Student: The target is a DUF4326 domain-containing protein from Alphaproteobacteria.

Target sequence: MTDHIGETTKKVIDLDALEQPRRVQLSRAKGWRMPENTVSVARPGRWGNPFKKIEAIESGYATEIDWQAFVVGCFRDWIGPSQSGRDWWQGPESDTRRRVFVEDMGALTGKNLACWCRLDQPCHADVLLELANSPAFLARNGKGEG

Starting binder: QSEFERTIEKLKRMAEESRAAGAPVPSAEEVEEFMRSPEGRELFAKHQEGIRRLAKRGVDMPESTAMIFLYHSVNLLIAARKAAR

Predicted starting complex, target first:
Amino acid sequence: MTDHIGETTKKVIDLDALEQPRRVQLSRAKGWRMPENTVSVARPGRWGNPFKKIEAIESGYATEIDWQAFVVGCFRDWIGPSQSGRDWWQGPESDTRRRVFVEDMGALTGKNLACWCRLDQPCHADVLLELANSPAFLARNGKGEG
Amino acid sequence: QSEFERTIEKLKRMAEESRAAGAPVPSAEEVEEFMRSPEGRELFAKHQEGIRRLAKRGVDMPESTAMIFLYHSVNLLIAARKAAR
Repeated sequence: MTDHIGETTKKVIDLDALEQPRRVQLSRAKGWRMPENTVSVARPGRWGNPFKKIEAIESGYATEIDWQAFVVGCFRDWIGPSQSGRDWWQGPESDTRRRVFVEDMGALTGKNLACWCRLDQPCHADVLLELANSPAFLARNGKGEG
Repeated sequence: QSEFERTIEKLKRMAEESRAAGAPVPSAEEVEEFMRSPEGRELFAKHQEGIRRLAKRGVDMPESTAMIFLYHSVNLLIAARKAAR
């Protein structure tokens, strides 16, 4: 829809037809640039998945084939809807890390999330996309605003 | 109280808290029933061995991480048992 006189369209106003927030794969290729409206959630940054490949495989819970799905599932269980009282079975580091995600999750609302994971593989960014764009989750677990 | 019993109580609390928050996960009763089965006892033994293996390699995995690994595995295995029925 166009509602101006000297130009073809109001680009900013017509943005409600935008693509949904999506995953982006980080790249070191020459010339590659982070897309606009994109936040990196890769380790070692504040949004990194605290559940690591080496711990999952070497503890015997996961294999080279399924470790990504396993640690993403652990991330979902750790950060998901369960929240109150979890600090009694989490260490201070785990509790602090989870609080950062949950309380500040609104900062990721409406943003593409970038990580090194291939787009055809599970990534904790999938969980963050879901939760950061869930008003119910933000109201229950976050600060209540993005 | 043995480490096995303490671990079961932690898992039951994790299940109760997760369900109270709306997660579609097994009940505390289902978790305890599973853990006391032969398969659950074997999982607990593997859990302990995994912790020892990582310590031997110098990997200092937090207890909270170990508990989440175990809890997620319990949930997966209970779901697999239900699907096999």

Tutor: The structures and outcomes we discuss are computed, not measured, so real binding may differ.

Student: The first step is T65A, in the binder's fourth helix, where the threonine rests against the target's F51. What happens?

Tutor: It ranks far lower than the starting design, which stays the parent, the design to beat. The model no longer places the binder with confidence. Alanine lacks threonine's hydroxyl and branching methyl, and either might help seat this helix.

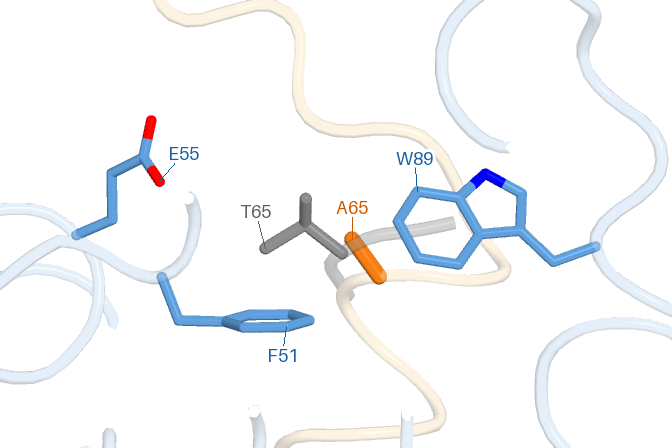
T65A beside the target's F51, E55 and W89, with the old side chain gray, the new one orange and target residues blue. Only one of the repeated predictions is pictured each time, with dashes for its possible hydrogen bonds; the text follows the consensus of the predictions, so the two can differ.

Student: What about H72R, on the same helix? The histidine lies against the target's F70, G73, C74 and D77, and hydrogen-bonds to D77.

Tutor: The binder is less likely to bind, by the model. Arginine keeps the first three contacts but loses D77, and new contacts from the binder's H47 and L70 to the target's Y61 don't compensate. A positive charge might seem ideal near an aspartate, but histidine's compact ring probably positions the hydrogen bond better.

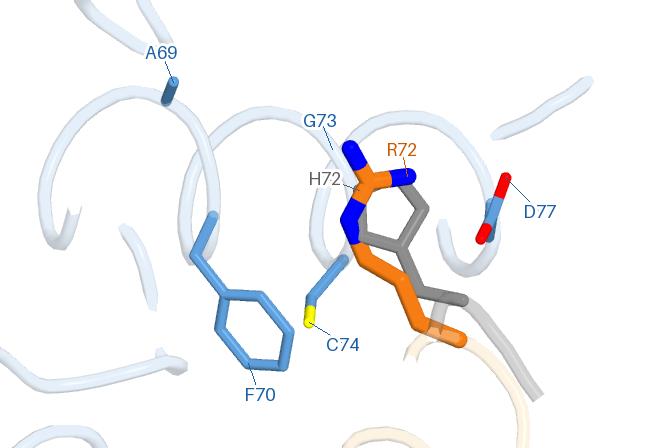
H72R with the target's F70, G73, C74 and D77.

Student: F69 in the fourth helix nestles among the target's F51, E55, A56, Y61, F70 and C74. How does F69W fare?

Tutor: It ranks far lower, with no reliable arrangement of the two chains. This largely aromatic pocket seems to fit phenylalanine closely, leaving little room for tryptophan's second ring.

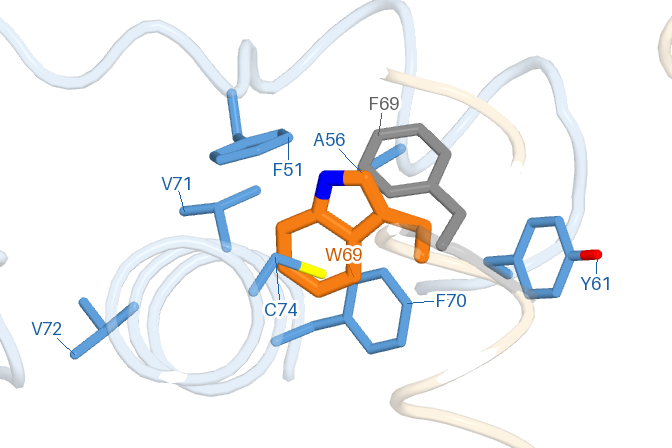
F69W laid onto the parent's pose, near the target's F51, A56, Y61, F70 and C74.

Student: And Y71F? That tyrosine, also in the fourth helix, only grazes the target's D77.

Tutor: By the model, this design is more likely to bind, and it becomes the parent. The phenylalanine now sits against D77. Removing the hydroxyl may let the ring settle closer, without burying a polar group that would otherwise face water.

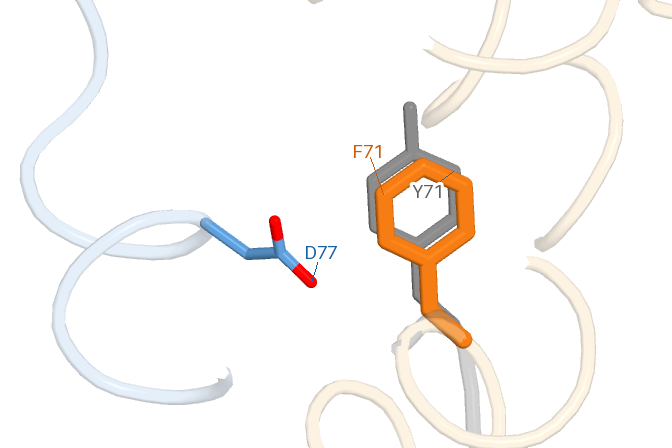
Y71F beside the target's D77.

Student: P62 begins the binder's fourth helix and has no lasting contact with the target. What does P62Q do?

Tutor: The rank hardly moves, so the Y71F parent stays. Glutamine just brushes the target's E93, probably too lightly to matter.

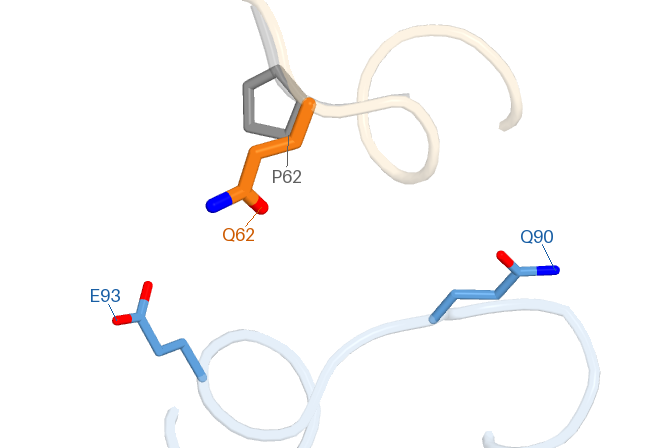
P62Q near the target's Q90 and E93.

Student: Its neighbor E63 has no regular partner on the target either. What about E63M?

Tutor: It ranks about level with the parent and isn't kept. Methionine finds no steady contact, so its hydrophobic side chain apparently has nothing to cover.

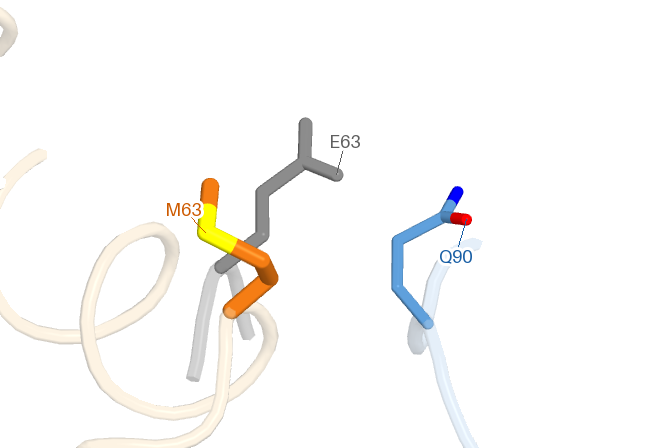
E63M near the target's Q90.

Student: In the binder's third helix, L54 leans on the target's E58 and S59. How does L54F compare?

Tutor: Lower in rank than the parent. Phenylalanine keeps both contacts and adds the target's E55, while the binder's R53 loses its hydrogen bond to the backbone of the target's S59. A bulky, rigid ring may be awkward against this polar, acidic helix, even though it touches more of it.

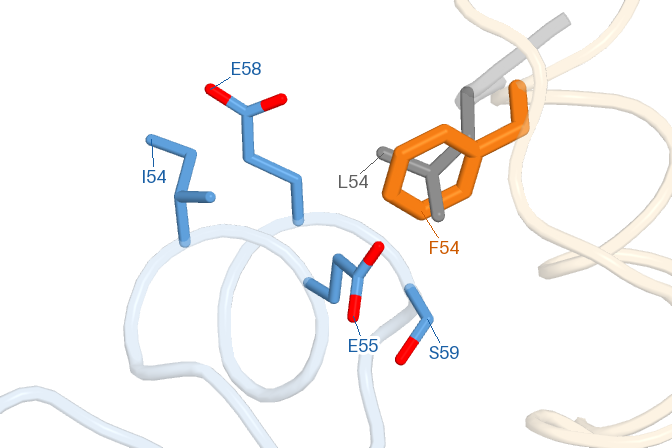
L54F against the target's I54, E55, E58 and S59.

Student: Also in the third helix, H47 hydrogen-bonds to the target's Y61. What happens with H47L?

Tutor: The design is about as likely to bind, by the model, and the parent stands. Leucine packs against that tyrosine, as do the binder's L43 and K46, and L43 adds a backbone hydrogen bond to it. Elsewhere, the binder's E17, R53 and R57 lose contacts with the target's W88, S59 and E58, respectively. Gains and losses may simply cancel.

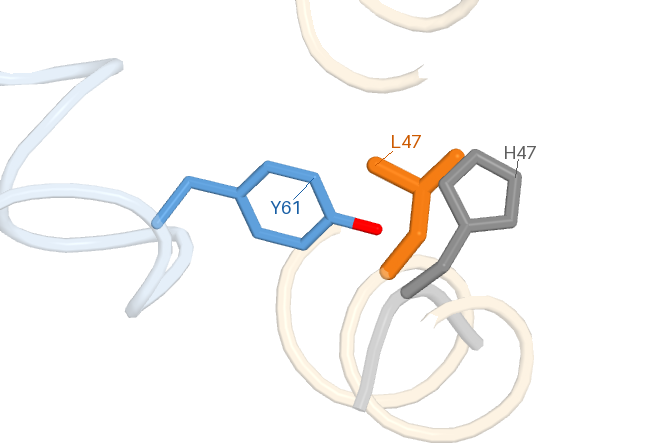
H47L beside the target's Y61.

Student: Back at the leucine touching the target's E58 and S59, what does L54K give?

Tutor: Much the same rank, so leucine stays. Lysine makes no lasting target contact, despite the nearby glutamates. The binder's R53 again loses its bond to the target's S59, so that loss alone can't explain the phenylalanine result. This position seems to contribute little, with a flexible chain able to move aside where a ring cannot.

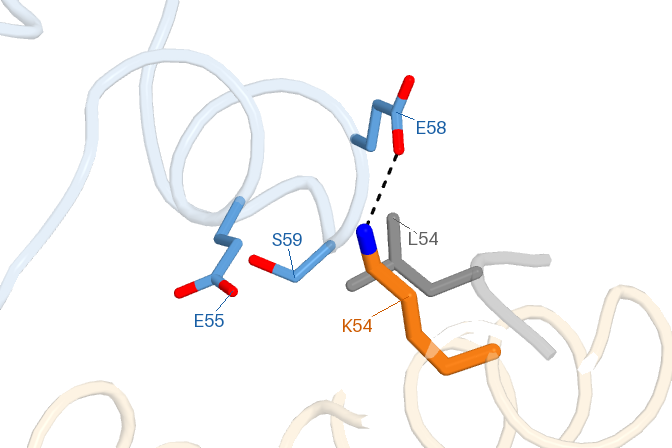
L54K near the target's E55, E58 and S59.

Student: Next is F69L, replacing the ring in the pocket around the target's F51, Y61 and F70.

Tutor: The model finds this binder less likely to bind. Leucine keeps most pocket contacts but misses the target's A56. The binder's L43, S73 and L76 gain contacts with the pocket's aromatic residues, while its E17, R53 and L54 lose some elsewhere. Being hydrophobic is apparently not enough, as leucine lacks the ring's reach and flat face.

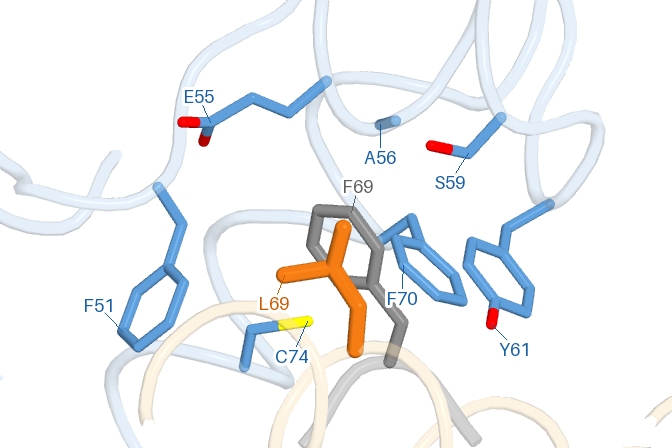
L69 in place of F69, among the target's F51, E55, A56, Y61, F70 and C74.

Student: What about E63H, at the glutamate with no steady target contact?

Tutor: Its rank is essentially unchanged, and it is set aside. Histidine doesn't engage the target either. With three quite different side chains performing alike, this position probably lies outside the working interface.

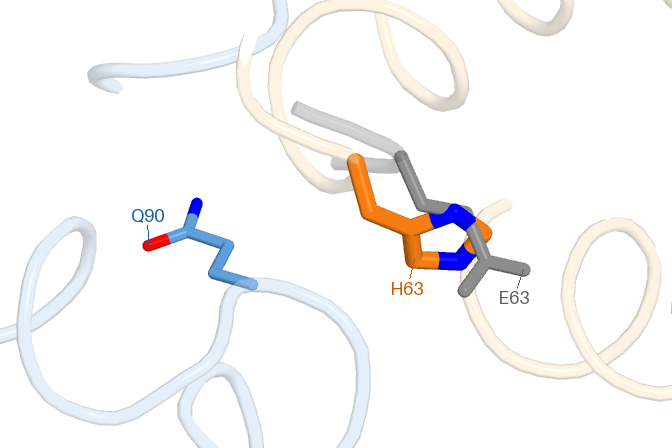
E63H near the target's Q90.

Student: The binder's L70, in the fourth helix, touches the target's Y61 in the parent. Does L70I change anything?

Tutor: The two rank about equally, so the parent remains. Isoleucine touches the same tyrosine, suggesting that either hydrophobic shape will serve here.

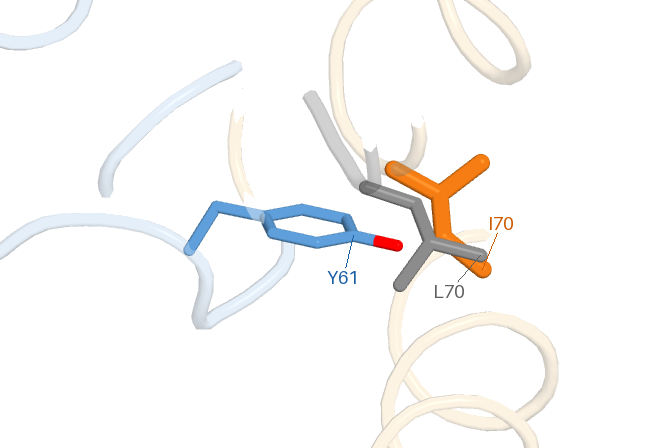
L70I beside the target's Y61.

Student: I68, on that helix too, contacts the target's F51, C74, W78 and W89. How does I68A do?

Tutor: By the model, it is roughly as likely to bind as the parent, and it isn't carried forward. Alanine keeps F51 and W89 but loses C74 and W78, and the binder's E17 loses its hydrogen bond to the target's W88. The contacts don't explain why this costs so little. A well-surrounded residue need not be an essential one.

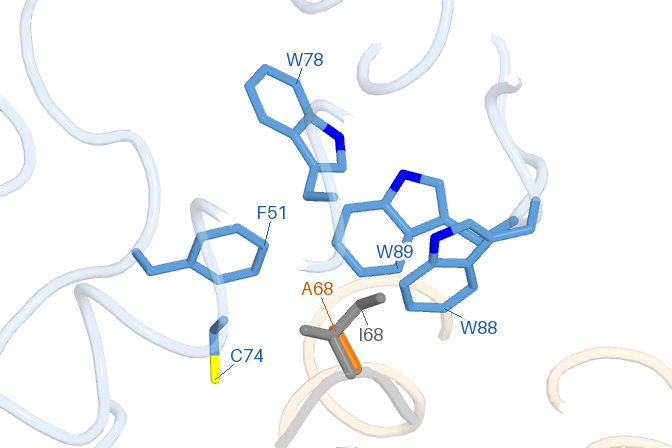
I68A among the target's F51, C74, W78, W88 and W89.

Student: Then H72I. The histidine still lies on the target's F70, G73 and C74 and hydrogen-bonds to D77.

Tutor: That ranks far lower, and the model can't settle on how the binder sits. Isoleucine has no polar group to offer the aspartate, and it is branched where histidine is flat. Together with the arginine result, this suggests the site needs both the ring's shape and its hydrogen bond.

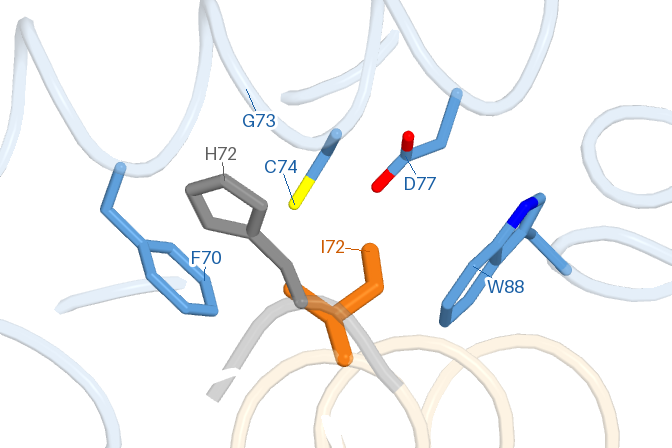
H72I with the target's F70, G73, C74, D77 and W88.

Student: What about F69R? The pocket around that phenylalanine includes the target's acidic E55 as well as F51, Y61 and F70.

Tutor: The design is far less likely to bind, by the model, and has no dependable pose. Arginine would put a charge among mostly nonpolar side chains, a cost that one nearby glutamate probably cannot repay.

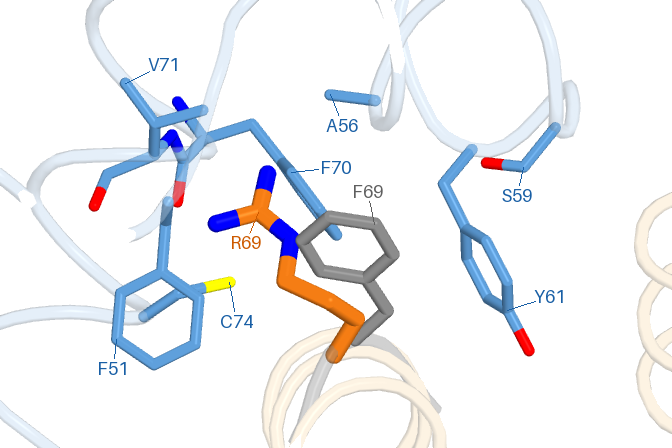
F69R laid onto the parent's pose, near the target's F51, A56, Y61, F70 and C74.

Student: The binder's M61, in the loop before the fourth helix, touches the target's E55. What does M61E do?

Tutor: It ranks higher, and the parent now carries both Y71F and M61E. The glutamate lies against the target's Q90 and G91 instead of E55. Meanwhile the binder's R53 loses its backbone bonds to the target's E58 and S59, and the binder's L54 leaves E58. Glutamate may suit the polar loop around Q90 better than methionine suits the acidic helix, though the contacts alone don't establish why.

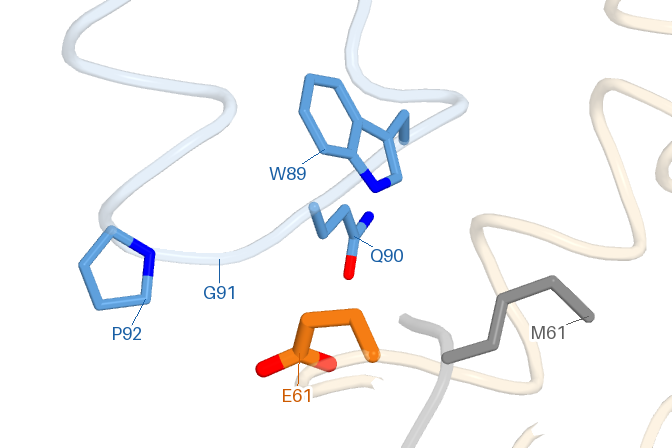
M61E near the target's W89, Q90, G91 and P92, with the old binder laid onto the new pose.

Student: Over in the binder's first helix, A21 touches the target's S82. How does A21L fare?

Tutor: It falls below the new parent in rank. Leucine keeps S82 and reaches the target's R86, but the binder's E17 loses its hydrogen bond to the target's W88. That bond also vanishes in steps that leave the rank unchanged, so it is an incomplete explanation. Leucine may be too bulky beside this polar loop.

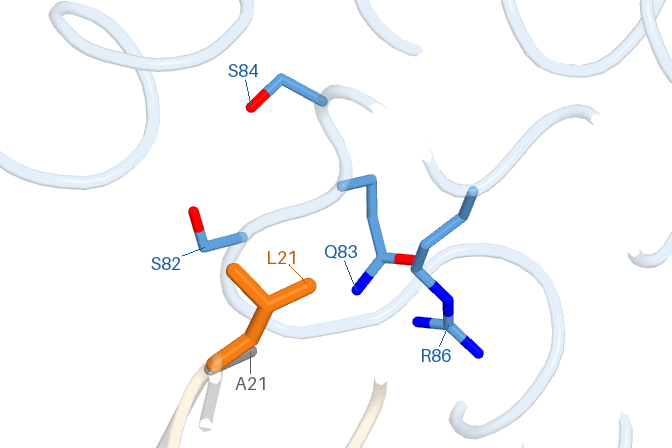
A21L beside the target's S82, Q83, S84 and R86.

Student: And F69H? In this parent, the phenylalanine contacts the target's F51, E55, A56, S59, Y61, F70 and C74.

Tutor: Less likely to bind, by the model. Histidine keeps E55, Y61 and F70 and hydrogen-bonds to S59, but loses F51, A56 and C74. The binder's L43 and K46 also move against the target's Y61. The smaller, polar ring seems to leave the hydrophobic part of the pocket unfilled.

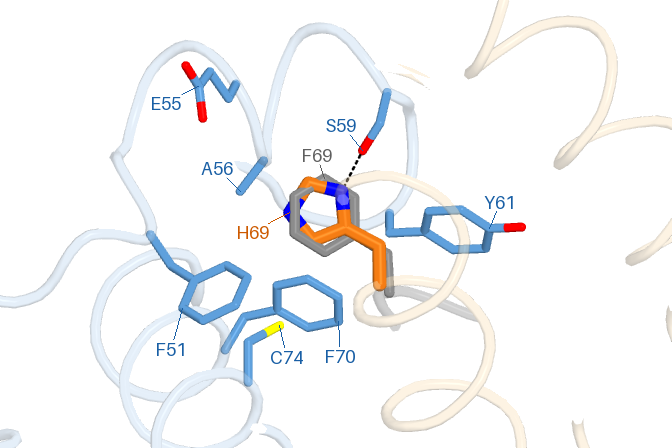
F69H among the target's F51, E55, A56, S59, Y61, F70 and C74.

Student: The binder's F71 now rests on the target's D77 and W88. What happens with F71M?

Tutor: It ranks lower, so phenylalanine stays. Methionine holds on to D77 but loses W88. The binder's R53 and E61 gain hydrogen bonds to the target's backbone at E58 and S94, respectively, though E61 also comes near the like-charged E93 of the target. A nonpolar ring probably fits best here, as methionine lacks the ring and tyrosine adds a hydroxyl.

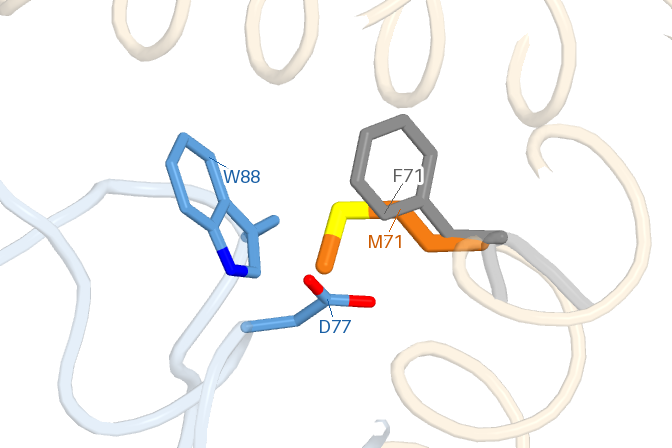
F71M beside the target's D77 and W88.

Student: Which design comes out best overall?

Tutor: The one with Y71F and M61E, which ranks far higher than the start and has a confidently predicted interface.

Final binder: QSEFERTIEKLKRMAEESRAAGAPVPSAEEVEEFMRSPEGRELFAKHQEGIRRLAKRGVDEPESTAMIFLFHSVNLLIAARKAAR

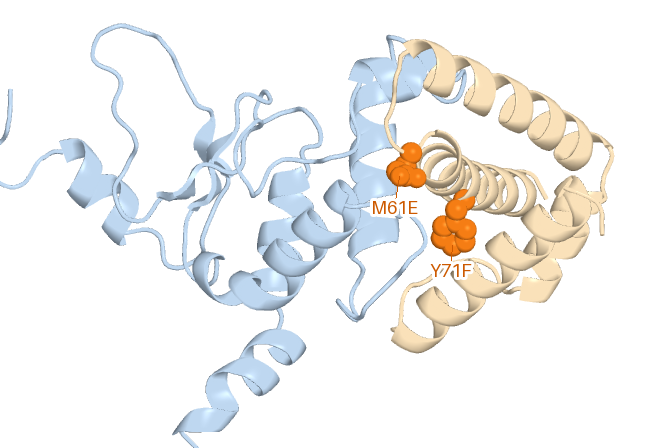
The final complex, with the target pale blue, the binder pale orange and the side chains that differ from the start as orange spheres.

Student: So what does this target want from a binder?

Tutor: The predictions favor an interface carried by the binder's fourth helix. F69 fills the pocket formed by the target's F51, Y61, F70 and C74, and H72 hydrogen-bonds to the target's D77. Threonine is preferred over alanine at binder position 65, where it hydrogen-bonds to the target's W89 in the final design. Position 71 does best with phenylalanine against the target's D77 and W88, and position 61 with glutamate by the target's Q90 and G91. Binder positions 47, 62, 63, 68 and 70 tolerate the substitutions tried, without gaining from them.

The predictions argue against a larger, smaller or charged side chain at binder position 69, and against giving up the histidine's bond at 72. They also disfavor extra bulk at 21 and 54, where reaching more of the target's polar surface comes with a lower rank.